Designing a small binder for a DUF4367 domain

This site poses a problem of mixed chemistry: its strands offer backbone groups that need hydrogen-bond partners, while greasy and aromatic side chains sit among charged ones. The target is a DUF4367 domain-containing protein from Bacillota. Every structure and outcome here is a computed prediction; nothing comes from an assay.

Target sequence: MIVKDQEKLNDYTCFKVILPQYLPEGYEFDRAEFYKGENGVVKDSKYIDLYFVNKETGKQIFMQQRFADEETAYSMSTGDKIEKVKINGVDAVISDGGNIDWENNGVLYSMHMHGKDISRSEIIKAAESVK

Starting binder: QIYRMSKGNGHIPFPPTLNDPEVQEDFIRSFRNMTPEERALLAANFEAYIAYLKRNRPDVPPEKIAALEALLAELREILAQ

A model of the two together, with the target as the first chain:
């Protein structure tokens, strides 16, 4: 299910969806995607997939938010270099491949900023703007 | 490298942009930089993700599933090296 109205995202989740207030230049909210339940209805979803698109380049930033519990928590593997950083006072993991992952207020955040033009400082700024 | 975002059995948040050739190239490069043990774990998690999509996401187009399966086959060829 695709939702383009960012004002309606919380109608479908069991948690509060918080969009980044900062994105790199040219990127804007494009859509959210939800997994359909067994009955084809999306209600109280533990997941939301968010897409931010640069209309000039067609490049995308992907973000997933999850209600944090034993069903949703994950392990990550990467061949990229990782580093622990603070995002709004909580520990986060950032990779030199453009990924950043953190947990805050019972929500798991995973943001994938694919592109050589997106700096480490821009990734951190976008993540810190989710508050 | 392996890191955990809490104790749980959740699927890795593989980006849906893996169908983009530029994203795939970076993903494969990252995979080649892993240890054999890390590669085996990621390939197993990626296979489990595809199985989850087939079982729980009938709205995913078959051509997207086929593309993910082709990528898994490539990862397995690298793993066998």
């Amino acid at each position: 299910m695709i939702v383009k109205d960012q004002e309606k995202l919380n109608d479908y989740t069991c948690f509060k969806v918080i969009l980044p207030q900062y994105l790199p230049e040219g990127y804007e909210f494009d859509r959210a995607e939800f997994y359909k339940g067994e009955n084809g209805v999306v209600k109280d979803s533990k997941y939301i997939d968010l897409y931010f698109v640069n209309k000039e380049t067609g490049k995308q930033i992907f973000m997933q938010q999850r209600f944090a519990d034993e069903e949703t928590a994950y392990s990550m593997s990467t061949g990229d270099k990782i580093e622990k950083v603070k995002i709004n006072g909580v520990d986060a993991v950032i990779s030199d491949g453009g990924n950043i992952d953190w947990e805050n207020n019972g929500v798991l955040y995973s943001m994938h900023m694919h592109g050589k033009d997106i700096s480490r400082s821009e990734i951190i700024k976008a993540a810190e703007s989710v508050k | 490298q392996i890191y955990r975002m809490s104790k749980g059995n959740g699927h890795i948040p593989f980006p849906p942009t893996l169908n983009d050739p530029e994203v795939q190239e970076d993903f494969i490069r990252s995979f080649r930089n892993m240890t054999p043990e890390e590669r085996a774990l990621l390939a197993a998690n990626f296979e489990a993700y595809i199985a989850y999509l087939k079982r729980n996401r009938p709205d995913v187009p078959p051509e997207k599933i086929a593309a993910l399966e082709a990528l898994l086959a490539e990862l397995r060829e690298i793993l066998a090296q």

The binder begins with a strand, followed by a long loop and helices. Swaps are always in the binder, and the residues they touch belong to the target. Each mutant is built on, and compared with, the best design so far.

Q: Glutamine 1 to serine and proline 13 to lysine: should this mutant bind worse? Gln1 pairs with Thr78's backbone and touches Ile82; Pro13 rests on Arg66, Tyr74, Met76 and Ser110.

A: Yes, far worse by prediction, with no reliable binding geometry. Lysine's charge may suit that largely greasy patch poorly, though either swap could contribute.

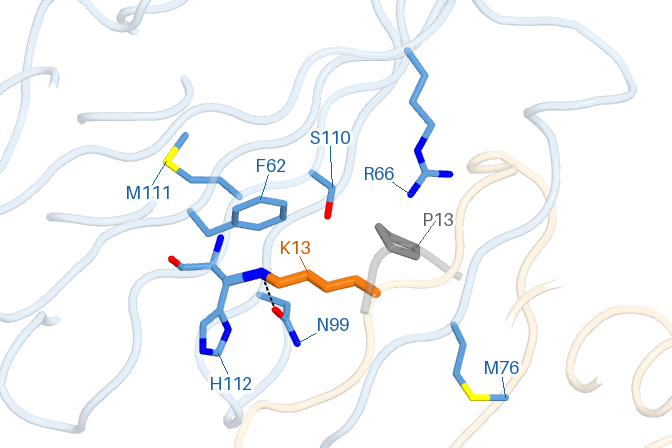
Proline 13 to lysine near target Phe62, Arg66 and Met76, with the old side chain gray, the new orange and the target blue. Only one of the repeated predictions is pictured each time, with dashes for its possible hydrogen bonds; some don't hold up in repeat predictions, and the text doesn't count them.

Q: Is tyrosine 3 to histidine, proline 13 to arginine and serine 30 to threonine worth making? Tyr3 lies against Met76, Ile82 and Val93 and hydrogen-bonds to Asp101. Pro13 covers its patch, and Ser30 bonds to Thr78, Gly79 and Asp80.

A: No, predicted binding is much weaker, and placement is uncertain. A smaller ring at 3 and another charge at 13 are both suspects.

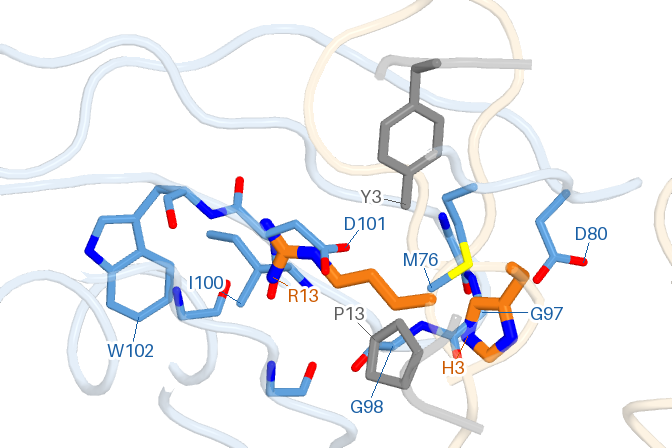
Tyrosine 3 to histidine and proline 13 to arginine, overlaid on the earlier pose near target Met76, Asp101 and Trp102.

Q: Can leucine 42 to histidine with valine 60 to methionine out-bind the best design so far? Leu42 grazes Ser77; Val60 has no lasting contact.

A: It can, in the model, and both swaps are kept. His42 hydrogen-bonds to Ser77, including its backbone, which leucine's side chain cannot do. That is the likelier cause, since Met60 stays off the target.

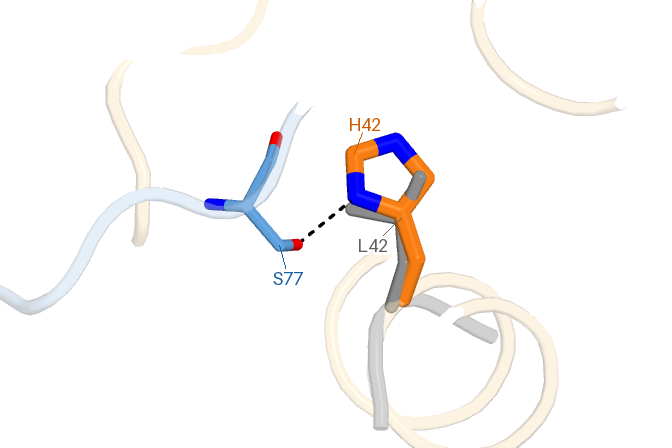
Leucine 42 to histidine beside target Ser77.

Q: Should glycine 10 to aspartate, phenylalanine 14 to tyrosine and aspartate 26 to serine weaken binding? Gly10 makes backbone bonds with Glu71 and Ala73; Phe14 brushes Phe62, and Asp26 brushes His114.

A: Yes, the predicted loss is large. Asp10 loses contact, binder Asn9 loses its backbone bonds, and the other new residues only skim the surface. Acidic Glu71 may repel aspartate.

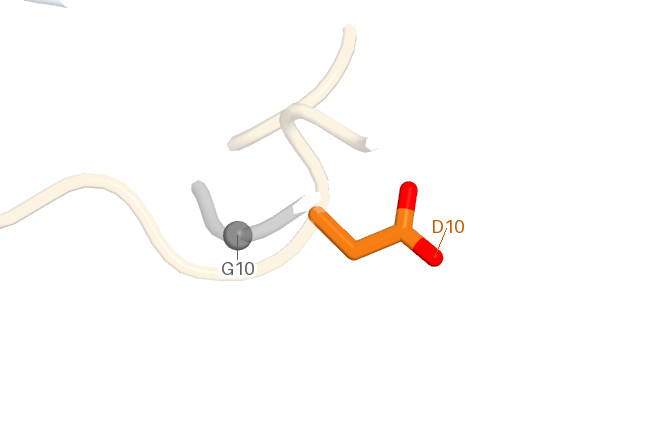
Glycine 10 to aspartate, with the old binder overlaid on the new pose.

Q: Is histidine 11 to proline with alanine 70 to glutamine worth synthesizing? His11 bonds to Arg66 through its backbone; Ala70 makes no steady contact.

A: Probably not; computed binding looks unchanged. Pro11 keeps that bond and meets Tyr47, perhaps offsetting binder Asn9's lost bond to Glu70. Gln70 remains unengaged.

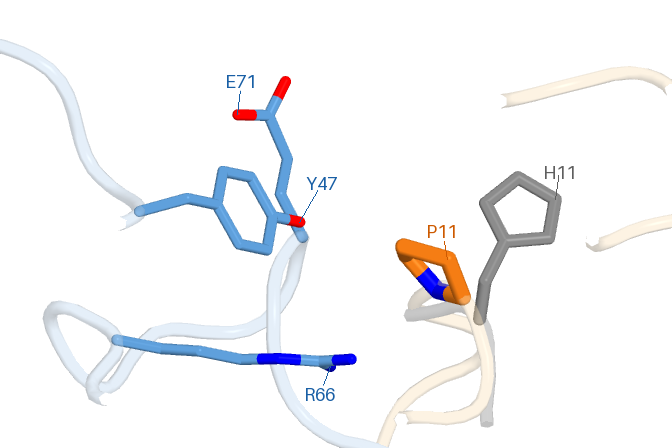
Histidine 11 to proline near target Tyr47, Arg66 and Glu71.

Q: Can asparagine 9 to lysine, glycine 10 to histidine and proline 16 to alanine bind more tightly? Asn9 and Gly10 make backbone bonds to Glu70, Glu71 and Ala73, while Pro16 contacts Tyr51 and Phe62.

A: No, the prediction falls far short. Ala16 keeps proline's partners, but Lys9 and His10 come away. Losing those loop bonds without replacement probably hurts.

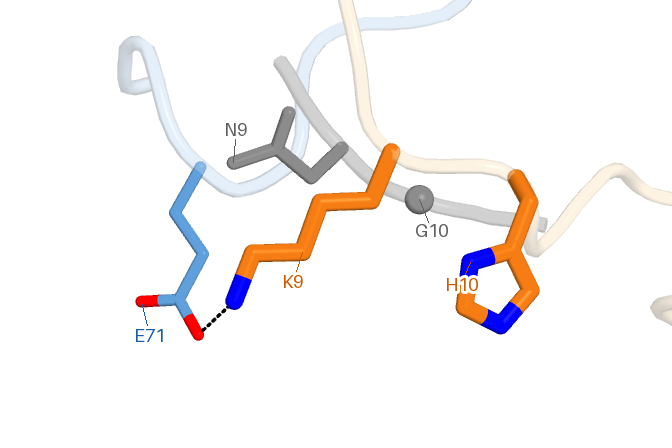
Asparagine 9 to lysine and glycine 10 to histidine near target Glu71, with the old binder overlaid on the new pose.

Q: Should serine 30 to histidine with methionine 34 to histidine bind worse? Ser30 hydrogen-bonds to Thr78 and Gly79, and Met34 leans on Thr78.

A: Yes, much worse in the model, which finds no dependable arrangement. Rigid rings may crowd this close approach to the target.

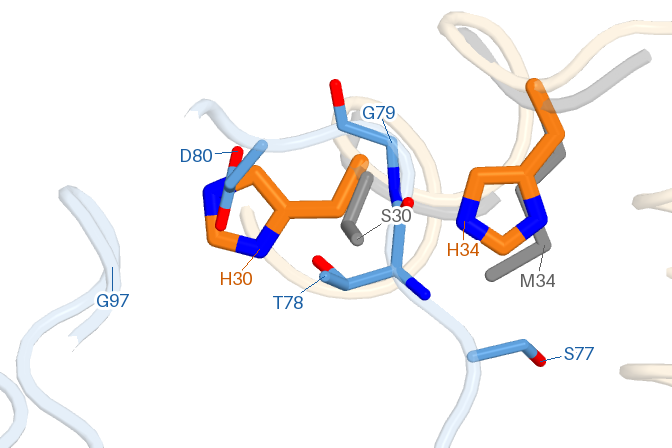
Serine 30 and methionine 34 to histidine near target Ser77, Thr78, Gly79 and Asp80.

Q: Does methionine 5 to glycine with aspartate 26 to glutamate merit synthesis? Met5 pairs with Tyr74's backbone and lies against Tyr74, Asp101 and Trp102; Asp26 grazes His114.

A: No, it is expected to bind worse. Gly5 loses the pairing and packing, binder Tyr3 loses its Asp101 bond, and Glu26 makes only glancing contact. Flexible glycine plausibly loosens the strand.

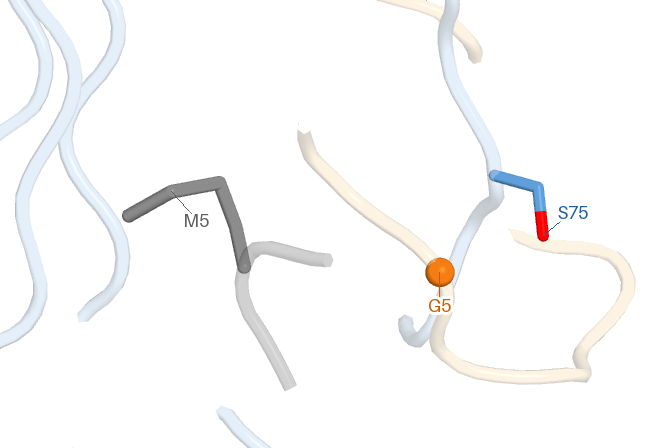
Methionine 5 to glycine near target Ser75, with the old binder overlaid on the new pose.

Q: Can serine 6 to glycine, proline 13 to phenylalanine and asparagine 56 to lysine beat the best design so far? Pro13 sits on Arg66, Tyr74, Met76 and Ser110 and bonds to His112. Ser6 skims Ala73, Tyr74 and Glu103; Asn56 skims Lys36 and Gly37.

A: Yes, predicted binding improves, and all three carry forward. Phe13 contacts Phe62, Gln64, Tyr74 and Met76. It and binder His11 form backbone bonds with Ser75, while binder Asn9 and Gly10 give up earlier ones. Gly6 and Lys56 contribute little contact, so the aromatic ring and rearranged loop are the likely explanation.

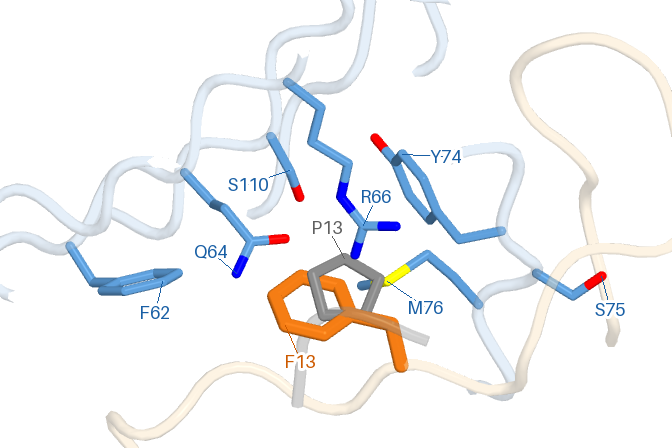
Proline 13 to phenylalanine among target Phe62, Gln64, Tyr74, Ser75 and Met76.

Q: Should tyrosine 3 to aspartate, arginine 4 to alanine and histidine 42 to valine reduce binding? Tyr3 spans Met76, Ile82, Val93 and Asp101; Arg4 brushes Tyr74 and Ser75; His42 bonds to Ser77.

A: Yes, sharply by prediction, and no placement is trustworthy. Aspartate would bring like charge toward Asp101, and valine's side chain cannot hydrogen-bond.

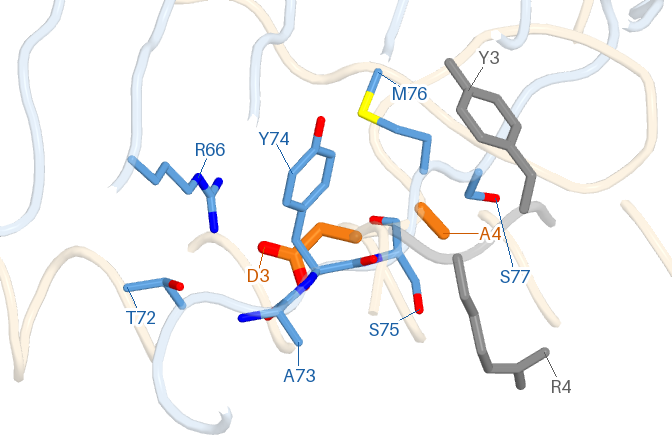
Tyrosine 3 to aspartate and arginine 4 to alanine, overlaid on the earlier pose near target Tyr74, Ser75 and Met76.

Q: Is glutamine 1 to glycine with isoleucine 12 to methionine worth making? Gln1 bonds to Thr78 and Asp80 and touches Ile82; Ile12 just reaches Ser75.

A: Likely so: modelled binding is tighter, and this becomes the best design so far. Gly1 keeps the Thr78 backbone bond, Met12 settles on Ser77, and binder Ser30 and Asn33 gain contacts with Thr78 and Gly79. Either swap may let the binder seat more closely.

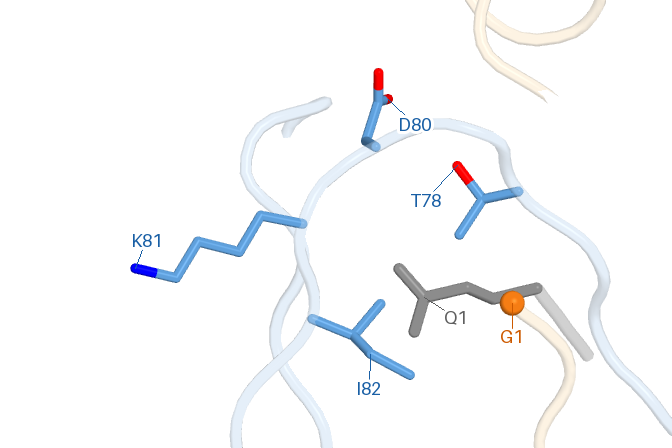
Glutamine 1 to glycine near target Thr78, Asp80 and Ile82.

Q: Can glycine 10 to leucine with methionine 34 to lysine out-bind it? Gly10 lightly touches Ala73, Tyr74 and Ser75; Met34 rests on Thr78.

A: No, computed binding falls a long way. Leu10 gains packing on Ala73 and Tyr74, but Lys34 only skims Thr78 and Gly79, and binder Arg29, Ser30 and Asn33 lose contacts. Disturbing that helix may outweigh the gain.

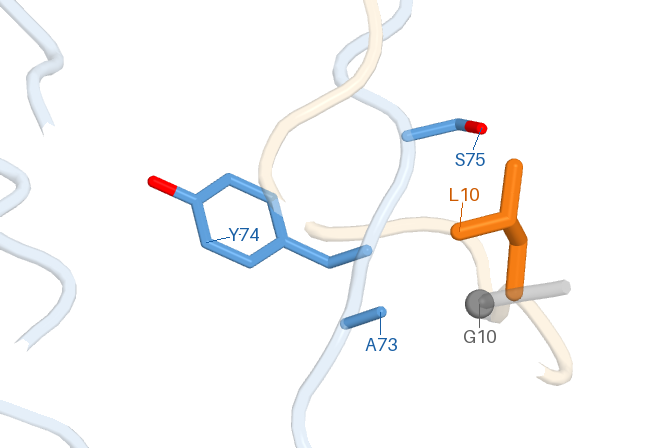
Glycine 10 to leucine beside target Ala73, Tyr74 and Ser75.

Q: Should isoleucine 2 to threonine, phenylalanine 46 to leucine and arginine 57 to phenylalanine bind worse? Ile2 grazes Ser75 through Ser77, Phe46 has no regular target partner, and Arg57 touches Tyr35.

A: Yes, far worse as modelled. Thr2 meets Ser77 and Phe57 adds Tyr47, but the loop shifts and binder Arg29 loses its Asp80 salt bridge. The contacts leave the cause unclear; Phe46 might support the binder's own fold.

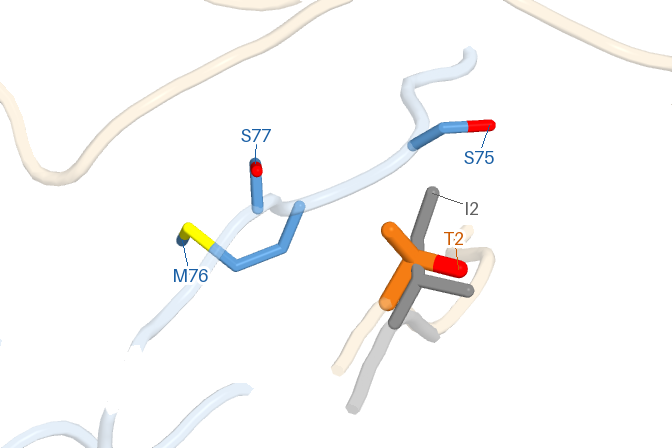
Isoleucine 2 to threonine beside target Ser75, Met76 and Ser77.

Q: Is phenylalanine 13 to proline with histidine 42 to leucine worth synthesizing? Phe13 reaches Phe62, Gln64, Tyr74, Met76, Ser110 and His112 and pairs with Ser75; His42 bonds to Ser77.

A: No, predicted binding weakens. Pro13 covers less surface, Leu42 merely packs, and the loop trades Ser75 for its earlier partners. This reversal supports Phe13 and His42 together, without separating them.

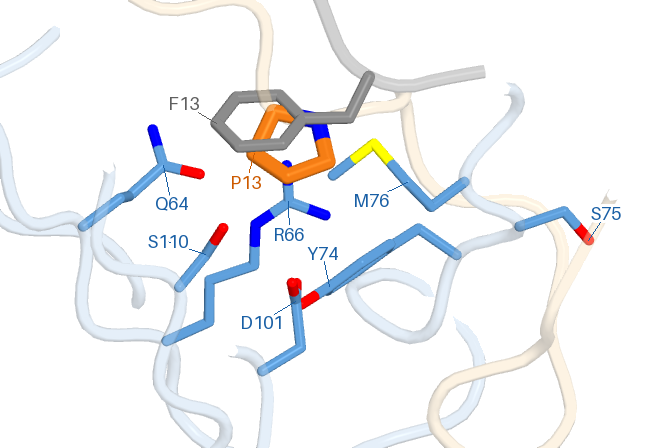
Phenylalanine 13 to proline near target Gln64, Tyr74, Ser75 and Met76.

Q: Can glycine 10 to isoleucine with arginine 57 to alanine come out ahead? Gly10 brushes Ala73 through Ser75, and Arg57 contacts Tyr35.

A: No, the prediction is a tie. Ile10 packs on that stretch while Ala57 lets go of Tyr35. The effects may cancel, or both may be small. Bulk at 10 can evidently fit this loop arrangement.

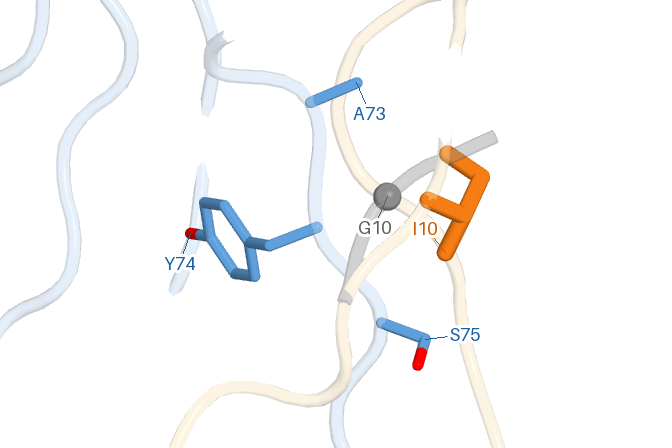
Glycine 10 to isoleucine beside target Ala73, Tyr74 and Ser75.

Q: Should tyrosine 3 to arginine, glycine 8 to alanine and glutamate 22 to methionine bind worse? Tyr3 engages Met76, Ile82, Val93 and Asp101; Gly8 grazes Ala73; Glu22 forms a salt bridge with Lys59.

A: Yes, a large drop is predicted. Arg3 keeps the backbone pairing and salt-bridges to Asp101 but abandons the greasy contacts. Ala8 meets Glu70, and Met22 exchanges Lys59 for His114. The new charge pair probably cannot repay these losses.

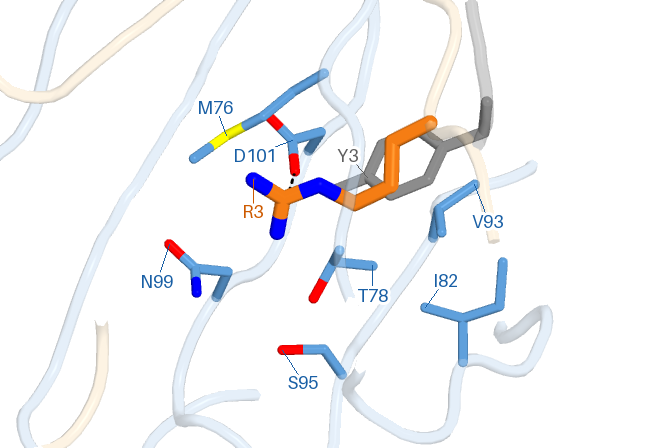
Tyrosine 3 to arginine among target Met76, Ile82, Val93, Asn99 and Asp101.

The overall best design carries Gly1, Gly6, Met12, Phe13, His42, Lys56 and Met60. Its modelled interface is confident, and it is predicted to bind far better than the start.

Final binder: GIYRMGKGNGHMFFPPTLNDPEVQEDFIRSFRNMTPEERALHAANFEAYIAYLKRKRPDMPPEKIAALEALLAELREILAQ

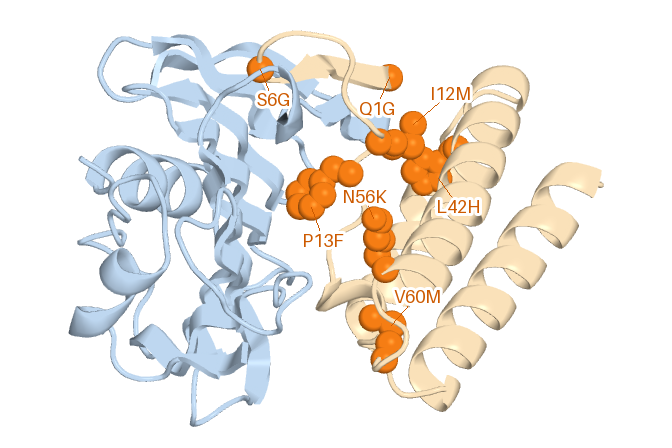
The whole final complex, with the target pale blue, the binder pale orange and side chains that differ from the start as orange spheres.

The predictions favor a binder strand whose positions 1, 3 and 5 pair with target Thr78, Met76 and Tyr74. Position 1 needs no side chain, 3 favors tyrosine's greasy ring and polar tip, and 5 suits methionine against Trp102. In the binder's loop, they favor methionine at 12 and an aromatic ring at 13, with backbone bonds to target Ser75. The binder's helices do best with small, polar Ser30, nonpolar Met34 and hydrogen-bonding His42 facing target Ser77 through Gly79, while binder Glu22 and Arg29 pair with target Lys59 and Asp80.

The predictions argue against charge at binder positions 3 and 13, glycine at 5, histidines at 30 and 34, and giving up backbone bonds without replacement. Every mutant combines swaps, so each single-position preference remains an inference.